# Side-chain changes in a nanobody against Helicobacter beta-D-galactosidase

Target, Helicobacter beta-D-galactosidase (possibly a single domain): MAVIGKLSSLQGLFSKTQELEDLYTYLKQVSDPKHPACQALLQRQASSMVKELTAGMRAIEIVYTPELGALETHREHIDFLLVVLGEEILHLADKTDLSAQEPYNLEKDQETYQHNSLCYQVPLHAGLLAILFPNDAHTTEAKKPGLIYKVVVKVPTSLIKFKL

Starting nanobody, numbered sequentially rather than by an antibody scheme: QWQLVESGGGLVQAGGSLRLSCTASGFTFSKTGMGWYRQTAGNEREWVAFIFPDGRTVYADSVKGRFTISRDNAKNTVYLQMNSLKPEDTAVYYCATWELEGNNAYLYWGQGTPVTVSS

Predicted starting complex, target first:
Amino acid sequence: MAVIGKLSSLQGLFSKTQELEDLYTYLKQVSDPKHPACQALLQRQASSMVKELTAGMRAIEIVYTPELGALETHREHIDFLLVVLGEEILHLADKTDLSAQEPYNLEKDQETYQHNSLCYQVPLHAGLLAILFPNDAHTTEAKKPGLIYKVVVKVPTSLIKFKL
Amino acid sequence: QWQLVESGGGLVQAGGSLRLSCTASGFTFSKTGMGWYRQTAGNEREWVAFIFPDGRTVYADSVKGRFTISRDNAKNTVYLQMNSLKPEDTAVYYCATWELEGNNAYLYWGQGTPVTVSS
Repeated sequence: MAVIGKLSSLQGLFSKTQELEDLYTYLKQVSDPKHPACQALLQRQASSMVKELTAGMRAIEIVYTPELGALETHREHIDFLLVVLGEEILHLADKTDLSAQEPYNLEKDQETYQHNSLCYQVPLHAGLLAILFPNDAHTTEAKKPGLIYKVVVKVPTSLIKFKL
Repeated sequence: QWQLVESGGGLVQAGGSLRLSCTASGFTFSKTGMGWYRQTAGNEREWVAFIFPDGRTVYADSVKGRFTISRDNAKNTVYLQMNSLKPEDTAVYYCATWELEGNNAYLYWGQGTPVTVSS
């Protein structure tokens, strides 16, 4: 069950542990135009960069133009996807509504699924956060020319104790 | 098959310098970003520096002004020049790269080169 909202509106979800507070601090800094980390991201050419954070969290800082592809899920991580600049469409479905494409790859923590008409399309713009759990099959695509600047933080499932 | 081999680590006095090297194979080096990470015993790896294919660089705050990352595309090699070393810089240093697939990245690491900075 994905959670989507403005980063600033979701701050309360991060107050439960020091690790989540550290994550919120990173996300605020990388998305704040006055912060050097955000300024550095916005100056990059098309590329990606991986940073290790605390507690086994890993940030992927991405500058690209996504094309629609297979949906993906991750068994051992929750994705915290934040758009810093640009617009993309998040395609989202429960994986149980999809046909598998590539089987689970242990090394990549990834399984892929064929796109179908059951997917929701959610516009993401600067400042929107999507929290994508192991059952949330997802992919993104650009609908406009230009680069999208975003971060995806891979958060070990053990760090998140949501009672739904 | 992507391979990364680090070298140049060793023992150095505080205030000293070391130059690390990482030779890469199995991918188009000139089109691939490269990073340096470090790990102290009992801790997770931390990012140190990154160099883009176009030569632009980014540094962790703890090393800015002291460390310089560079690349030689003709030799498929990335370097980390470490100056004004502190005991806190003691770690195993890894070079790394990654393959982006959708919103996921798979990391490739070298075996690491140990650096010890004595006080």

All structures and effects here come from comparing computed models, not from measurements.

## 1. R56S

R56S, in the binder's CDR2, gives a large predicted gain. Arg56 hydrogen-bonds to the backbone of target Gln43, whereas serine has no lasting contact in this model. Meanwhile binder Phe52 reaches target Met49, so removing the long side chain may let CDR2 settle more closely. This variant becomes the baseline.

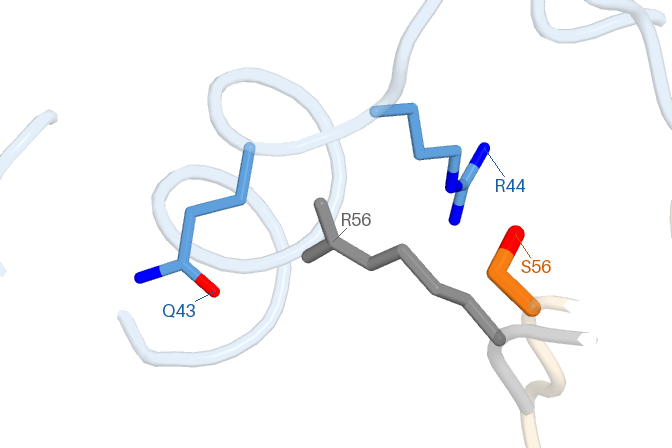
R56S beside target Gln43 and Arg44, with the old side chain gray, the new one orange and target residues blue. Here and below, any dashes link polar atoms that lie close in one sampled model; the text follows the consensus of the predictions, so the two can differ.

## 2. W98G, E101R, Y106W

Predicted affinity increases with the CDR3 changes W98G, E101R and Y106W.Glycine gives up Trp98's packing against target Ser48, Met49 and Val50 and its hydrogen bonds to Ser48. Position 101 trades a salt bridge with target Lys108 for one with target Glu102. Trp106 still lies against Lys108 but lacks tyrosine's contact with target Glu107. The contacts do not readily explain the gain, and no single change can be credited. All three enter the baseline.

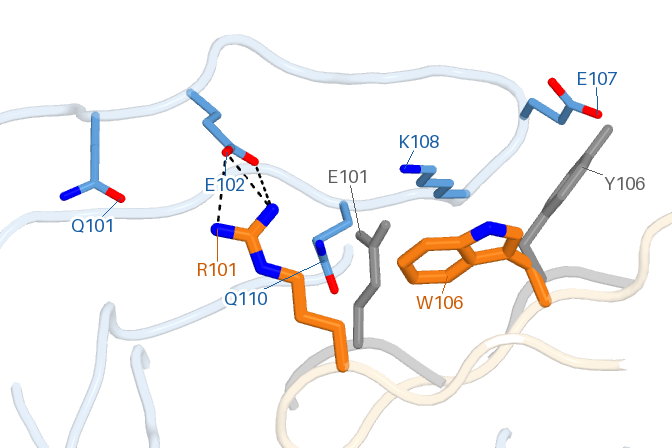
E101R and Y106W with target Glu102, Glu107, Lys108 and Gln110.

## 3. F50Y, R101K, G102Y

Combining F50Y in CDR2 with R101K and G102Y in CDR3 brings a large predicted loss. In the baseline, Phe50 rests on target Met49, Arg101 pairs with target Glu102, and Gly102 just grazes target Tyr64 and Glu72. The variant cannot be placed reliably on the target. A ring replacing glycine might crowd the loop, though the other changes could also contribute. The baseline stays.

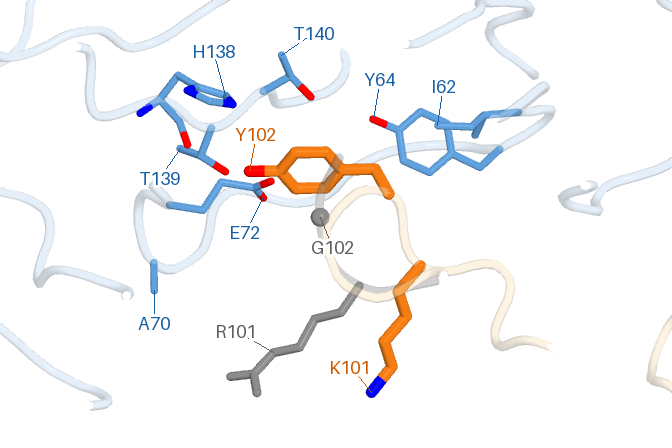
G102Y and R101K, overlaid on the baseline pose, near target Tyr64, Glu72 and His138.

## 4. F52L

F52L, alone in CDR2, is expected to hurt greatly. Phe52 spans target Arg44, Ser47 and Met49, while leucine reaches only Ser47. A broad, flat ring probably covers this patch in a way that a smaller, branched side chain cannot. Phe52 is kept.

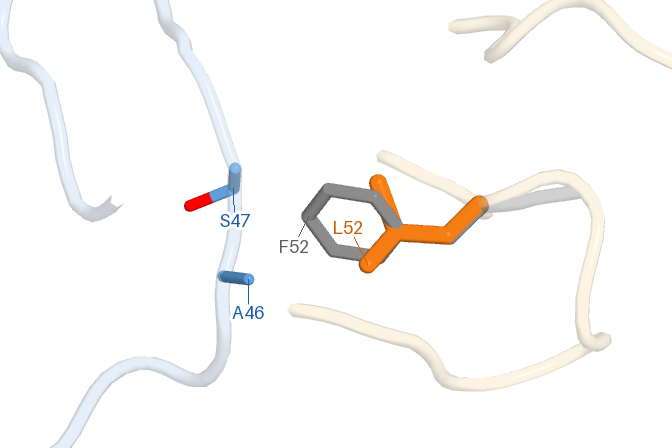
F52L near target Ala46 and Ser47, with the baseline binder overlaid on the new pose.

## 5. W106Q

With W106Q in CDR3, predicted affinity decreases sharply. Trp106 lies against target Lys108, and the glutamine variant has no dependable modelled arrangement. Lysine's long hydrocarbon stem is a good partner for a ring, and both tyrosine and tryptophan pack there, suggesting that this position needs an aromatic face. The change is dropped.

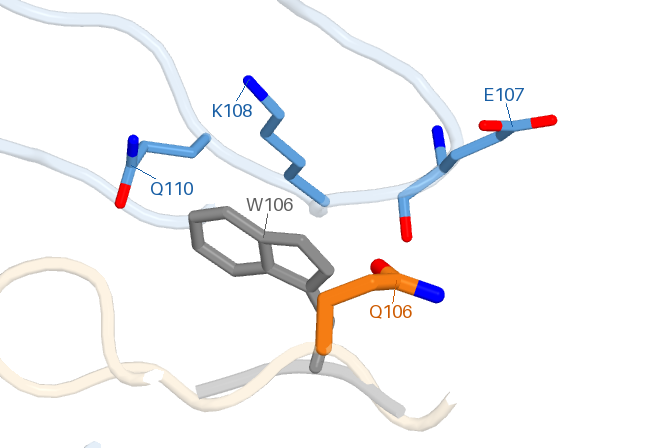
W106Q with target Glu107, Lys108 and Gln110.

## 6. F52V, R101Y, N104Y

F52V in CDR2, with R101Y and N104Y in CDR3, produces a large predicted loss. Baseline Asn104 sits against target His74 and Lys154 and hydrogen-bonds to target Gln110, Lys154 and the Lys108 backbone. The changes put that network at risk while removing the Phe52 ring and the Arg101 charge. The new placement is uncertain and the effects cannot be separated. The baseline holds.

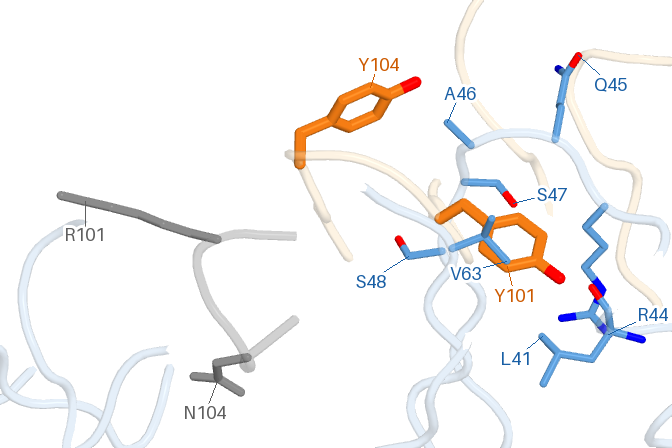
N104Y and R101Y, overlaid on the baseline pose, with target residues including Arg44, Ser47 and Ser48.

## 7. N103D

The CDR3 change N103D lowers predicted affinity steeply. Asn103 hydrogen-bonds to target Tyr64, Thr140 and Lys150, and through its backbone to target Glu72. No trustworthy complex emerges with aspartate. Although nearly identical in shape, aspartate lacks the amide's hydrogen-bond donor and brings a negative charge near Glu72, either of which could explain the loss. Asn103 remains.

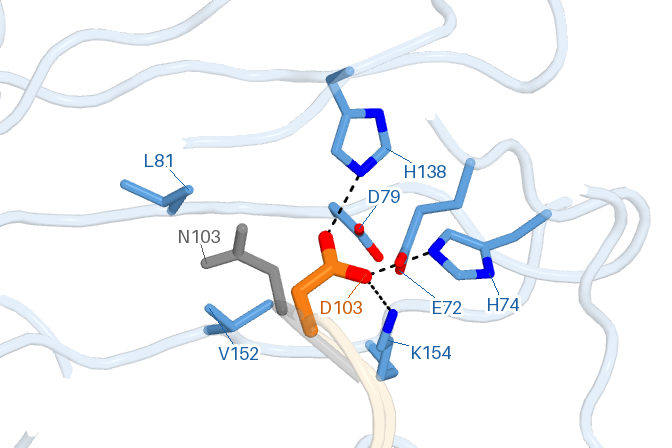
N103D among target Glu72, His74, Asp79 and His138.

## 8. N104E, W106D

Together, N104E and W106D in CDR3 are expected to hurt substantially. Glutamate replaces the compact amide that bonds to target Gln110 and Lys154, and aspartate replaces the ring against target Lys108. Acids might seem natural partners for these lysines, yet the model finds no convincing fit. Opposite charge apparently cannot substitute for shape and packing here. Neither change is retained.

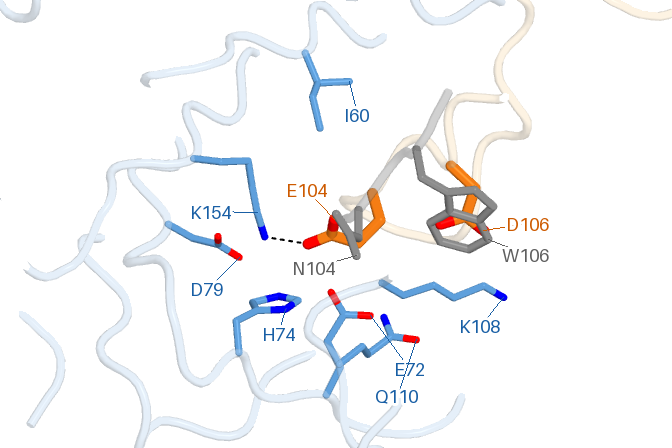
N104E and W106D with target His74, Lys108, Gln110 and Lys154.

## 9. N104K

On its own, N104K in CDR3 causes a large predicted loss. Asn104's bonds to target Lys108, Gln110 and Lys154 give way to a complex too uncertain to interpret. Lysine is longer, cannot accept a side-chain hydrogen bond, and would bring positive charge toward the target's lysines. The site seems to prefer a short neutral amide, which the baseline keeps.

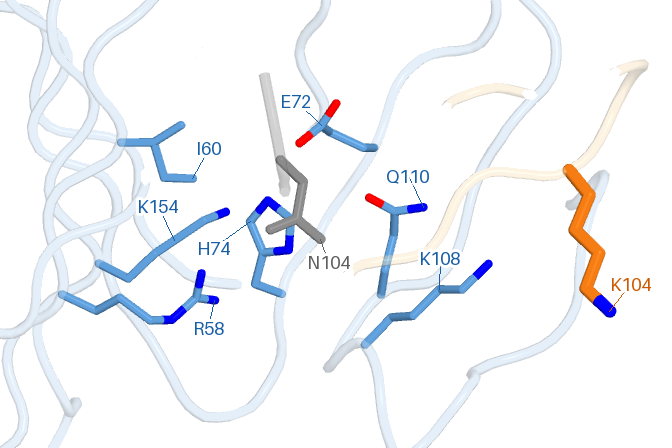
N104K, overlaid on the baseline pose, near target His74, Lys108, Gln110 and Lys154.

## 10. F50W, R101K, W106D

When F50W in CDR2 joins R101K and W106D in CDR3, predicted affinity falls heavily. The original side chains meet target Met49, Glu102 and Lys108, respectively, but their replacements cannot be located with confidence. Losing the ring at 106 is a plausible cause given W106Q, although this variant does not isolate it. The baseline is unchanged.

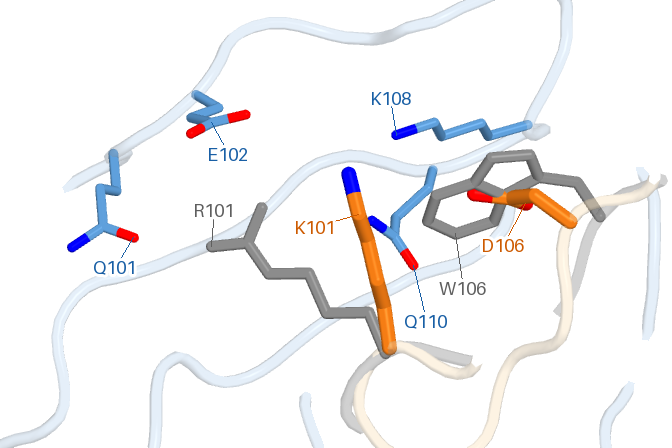
R101K and W106D with target Glu102, Lys108 and Gln110.

## 11. A105S, L107Y

A105S and L107Y, late in CDR3, result in a large predicted loss. Ser105 keeps alanine's contact with target Ile60 and gains a hydrogen bond to target Ser48, but the backbone bond to target Arg58 disappears. Tyr107 touches target Val50 as leucine does, and binder Asp54 adds a bond to target Gln45. These contacts do not account for so large a loss, though placing hydroxyls against nonpolar residues may be costly. Both changes are discarded.

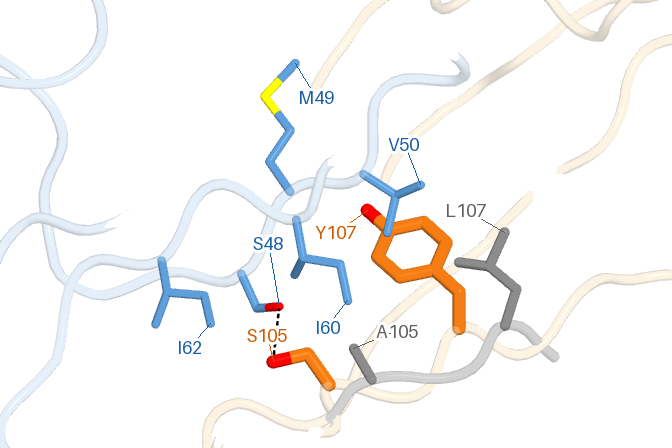
A105S and L107Y with target Ser48, Val50 and Ile60.

## 12. A105E, L107F

At the same positions, A105E and L107F are expected to hurt severely. Ala105 and Leu107 cover target Ile60 and Val50, while the variant has no well-defined placement. Both pairs tried here add bulk and make position 105 more polar, so this hydrophobic patch may favor compact aliphatic partners. The baseline stands.

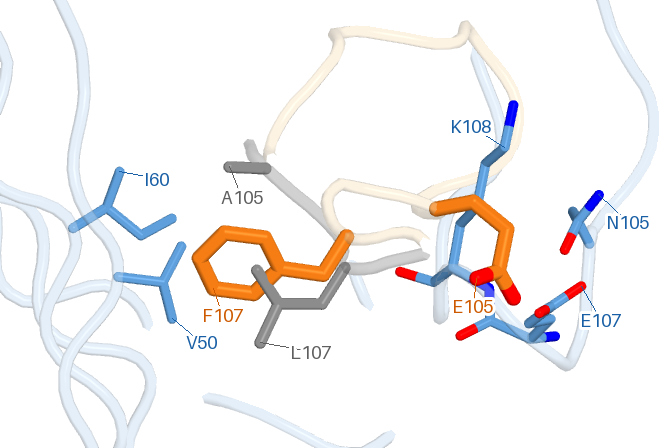
A105E and L107F, overlaid on the baseline pose, with target Val50, Ile60 and Lys108.

## 13. F52I, N103L

Pairing F52I in CDR2 with N103L in CDR3 greatly decreases predicted affinity. Isoleucine removes the ring that spans target Arg44, Ser47 and Met49, and leucine cannot make asparagine's bonds to target Tyr64, Thr140 and Lys150. No reliable arrangement results. Both positions are sensitive to single changes, so either could be responsible. Neither change goes forward.

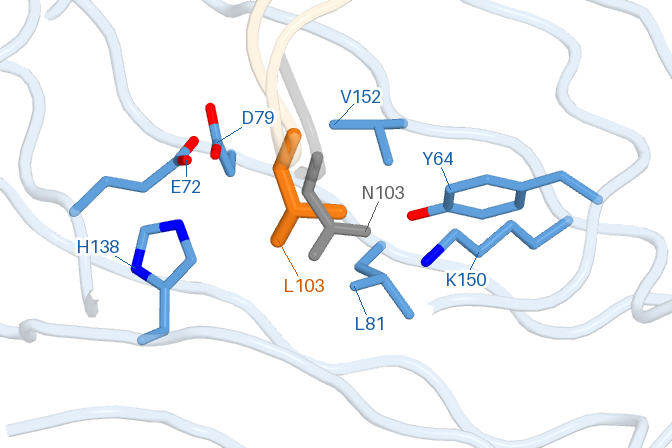
N103L with target Tyr64, Glu72, Lys150 and Val152.

## 14. F50Y, L100E, N104D

For F50Y in CDR2 plus L100E and N104D in CDR3, the outcome is a large predicted loss. Tyr50 still meets target Met49. Glu100 bonds to the backbone of target Ser48 but abandons leucine's packing against target Ile62 and Tyr64. Asp104 forms salt bridges with target Arg58 and Lys154, yet loses the bonds to target Lys108 and Gln110 and sits near the negative target Glu72.

Binder Asn103 also loses its backbone bond to Glu72, while binder Glu99, Arg101 and Trp106 gain polar contacts. Lost packing and charge repulsion may outweigh these additions. The baseline is retained.

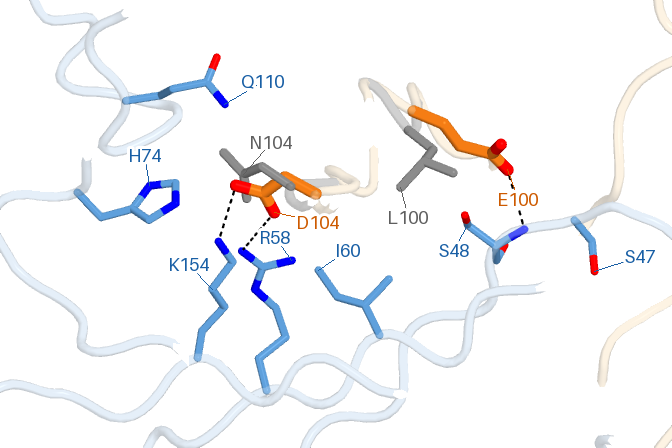
N104D and L100E with target Ser48, Arg58, His74 and Lys154.

## 15. G33D, G98W

G33D in CDR1 and G98W in CDR3 yield a predicted gain. Neither glycine has a persistent target contact. Asp33 lies against target Ser47 and Ser48, hydrogen-bonding to the latter's side chain and backbone. Trp98, the starting residue restored, also bonds to Ser48 and covers target Ser48, Met49 and Val50.

Binder Phe50 extends to target Val50 and Lys51, and binder Asp54 pairs with target Arg44. In exchange, binder Trp47 leaves Met49, and binder Leu100 leaves target Ser48 and Tyr64. Fuller coverage of the Ser47–Lys51 strand probably helps, though the two changes are not tested separately. Both are kept.

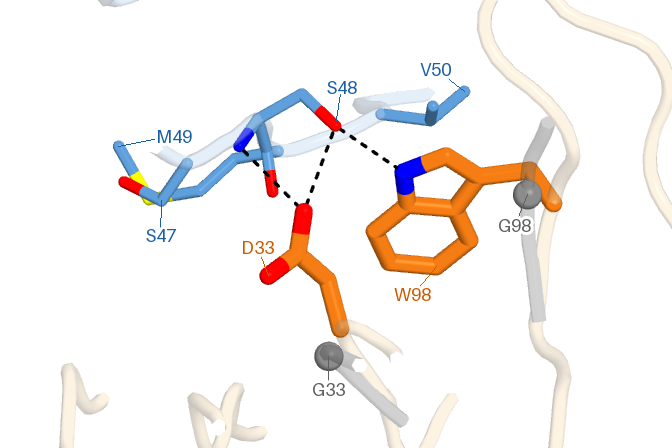
G98W and G33D with target Ser47, Ser48, Met49 and Val50.

## What the target wants from a binder

Variant 15 is the best overall. It differs from the start by G33D, R56S, E101R and Y106W, with a large predicted gain and a confidently modelled interface.

Final nanobody: QWQLVESGGGLVQAGGSLRLSCTASGFTFSKTDMGWYRQTAGNEREWVAFIFPDGSTVYADSVKGRFTISRDNAKNTVYLQMNSLKPEDTAVYYCATWELRGNNAWLYWGQGTPVTVSS

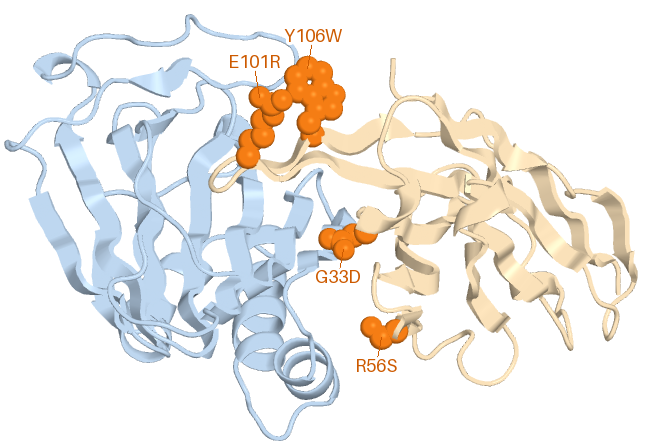
The final complex, with the target pale blue, the binder pale orange and side chains differing from the start as orange spheres.

The predictions favor aromatic cover for the target's Ser47–Lys51 strand, supplied by binder Phe50, Phe52 and Trp98, with the clearest evidence for Phe52. Binder Asp33 and framework Tyr37 add hydrogen bonds along that strand. At binder position 56, a small serine is preferred to arginine, and in the final model it bonds to target Arg44.

In CDR3, the models favor neutral amides at 103 and 104 and an aromatic ring at 106 against target Lys108. Aliphatic Leu100, Ala105 and Leu107 appear to suit target Ile62, Ile60 and Val50, although they are only changed in combinations. Arg101 has no established benefit of its own and ends up near the like-charged target Lys108.

The predictions argue against removing the rings at 52 or 106 and against charging either asparagine. More tentatively, they disfavor added bulk or polarity at 102, 105 and 107, and trading hydrophobic packing for extra salt bridges.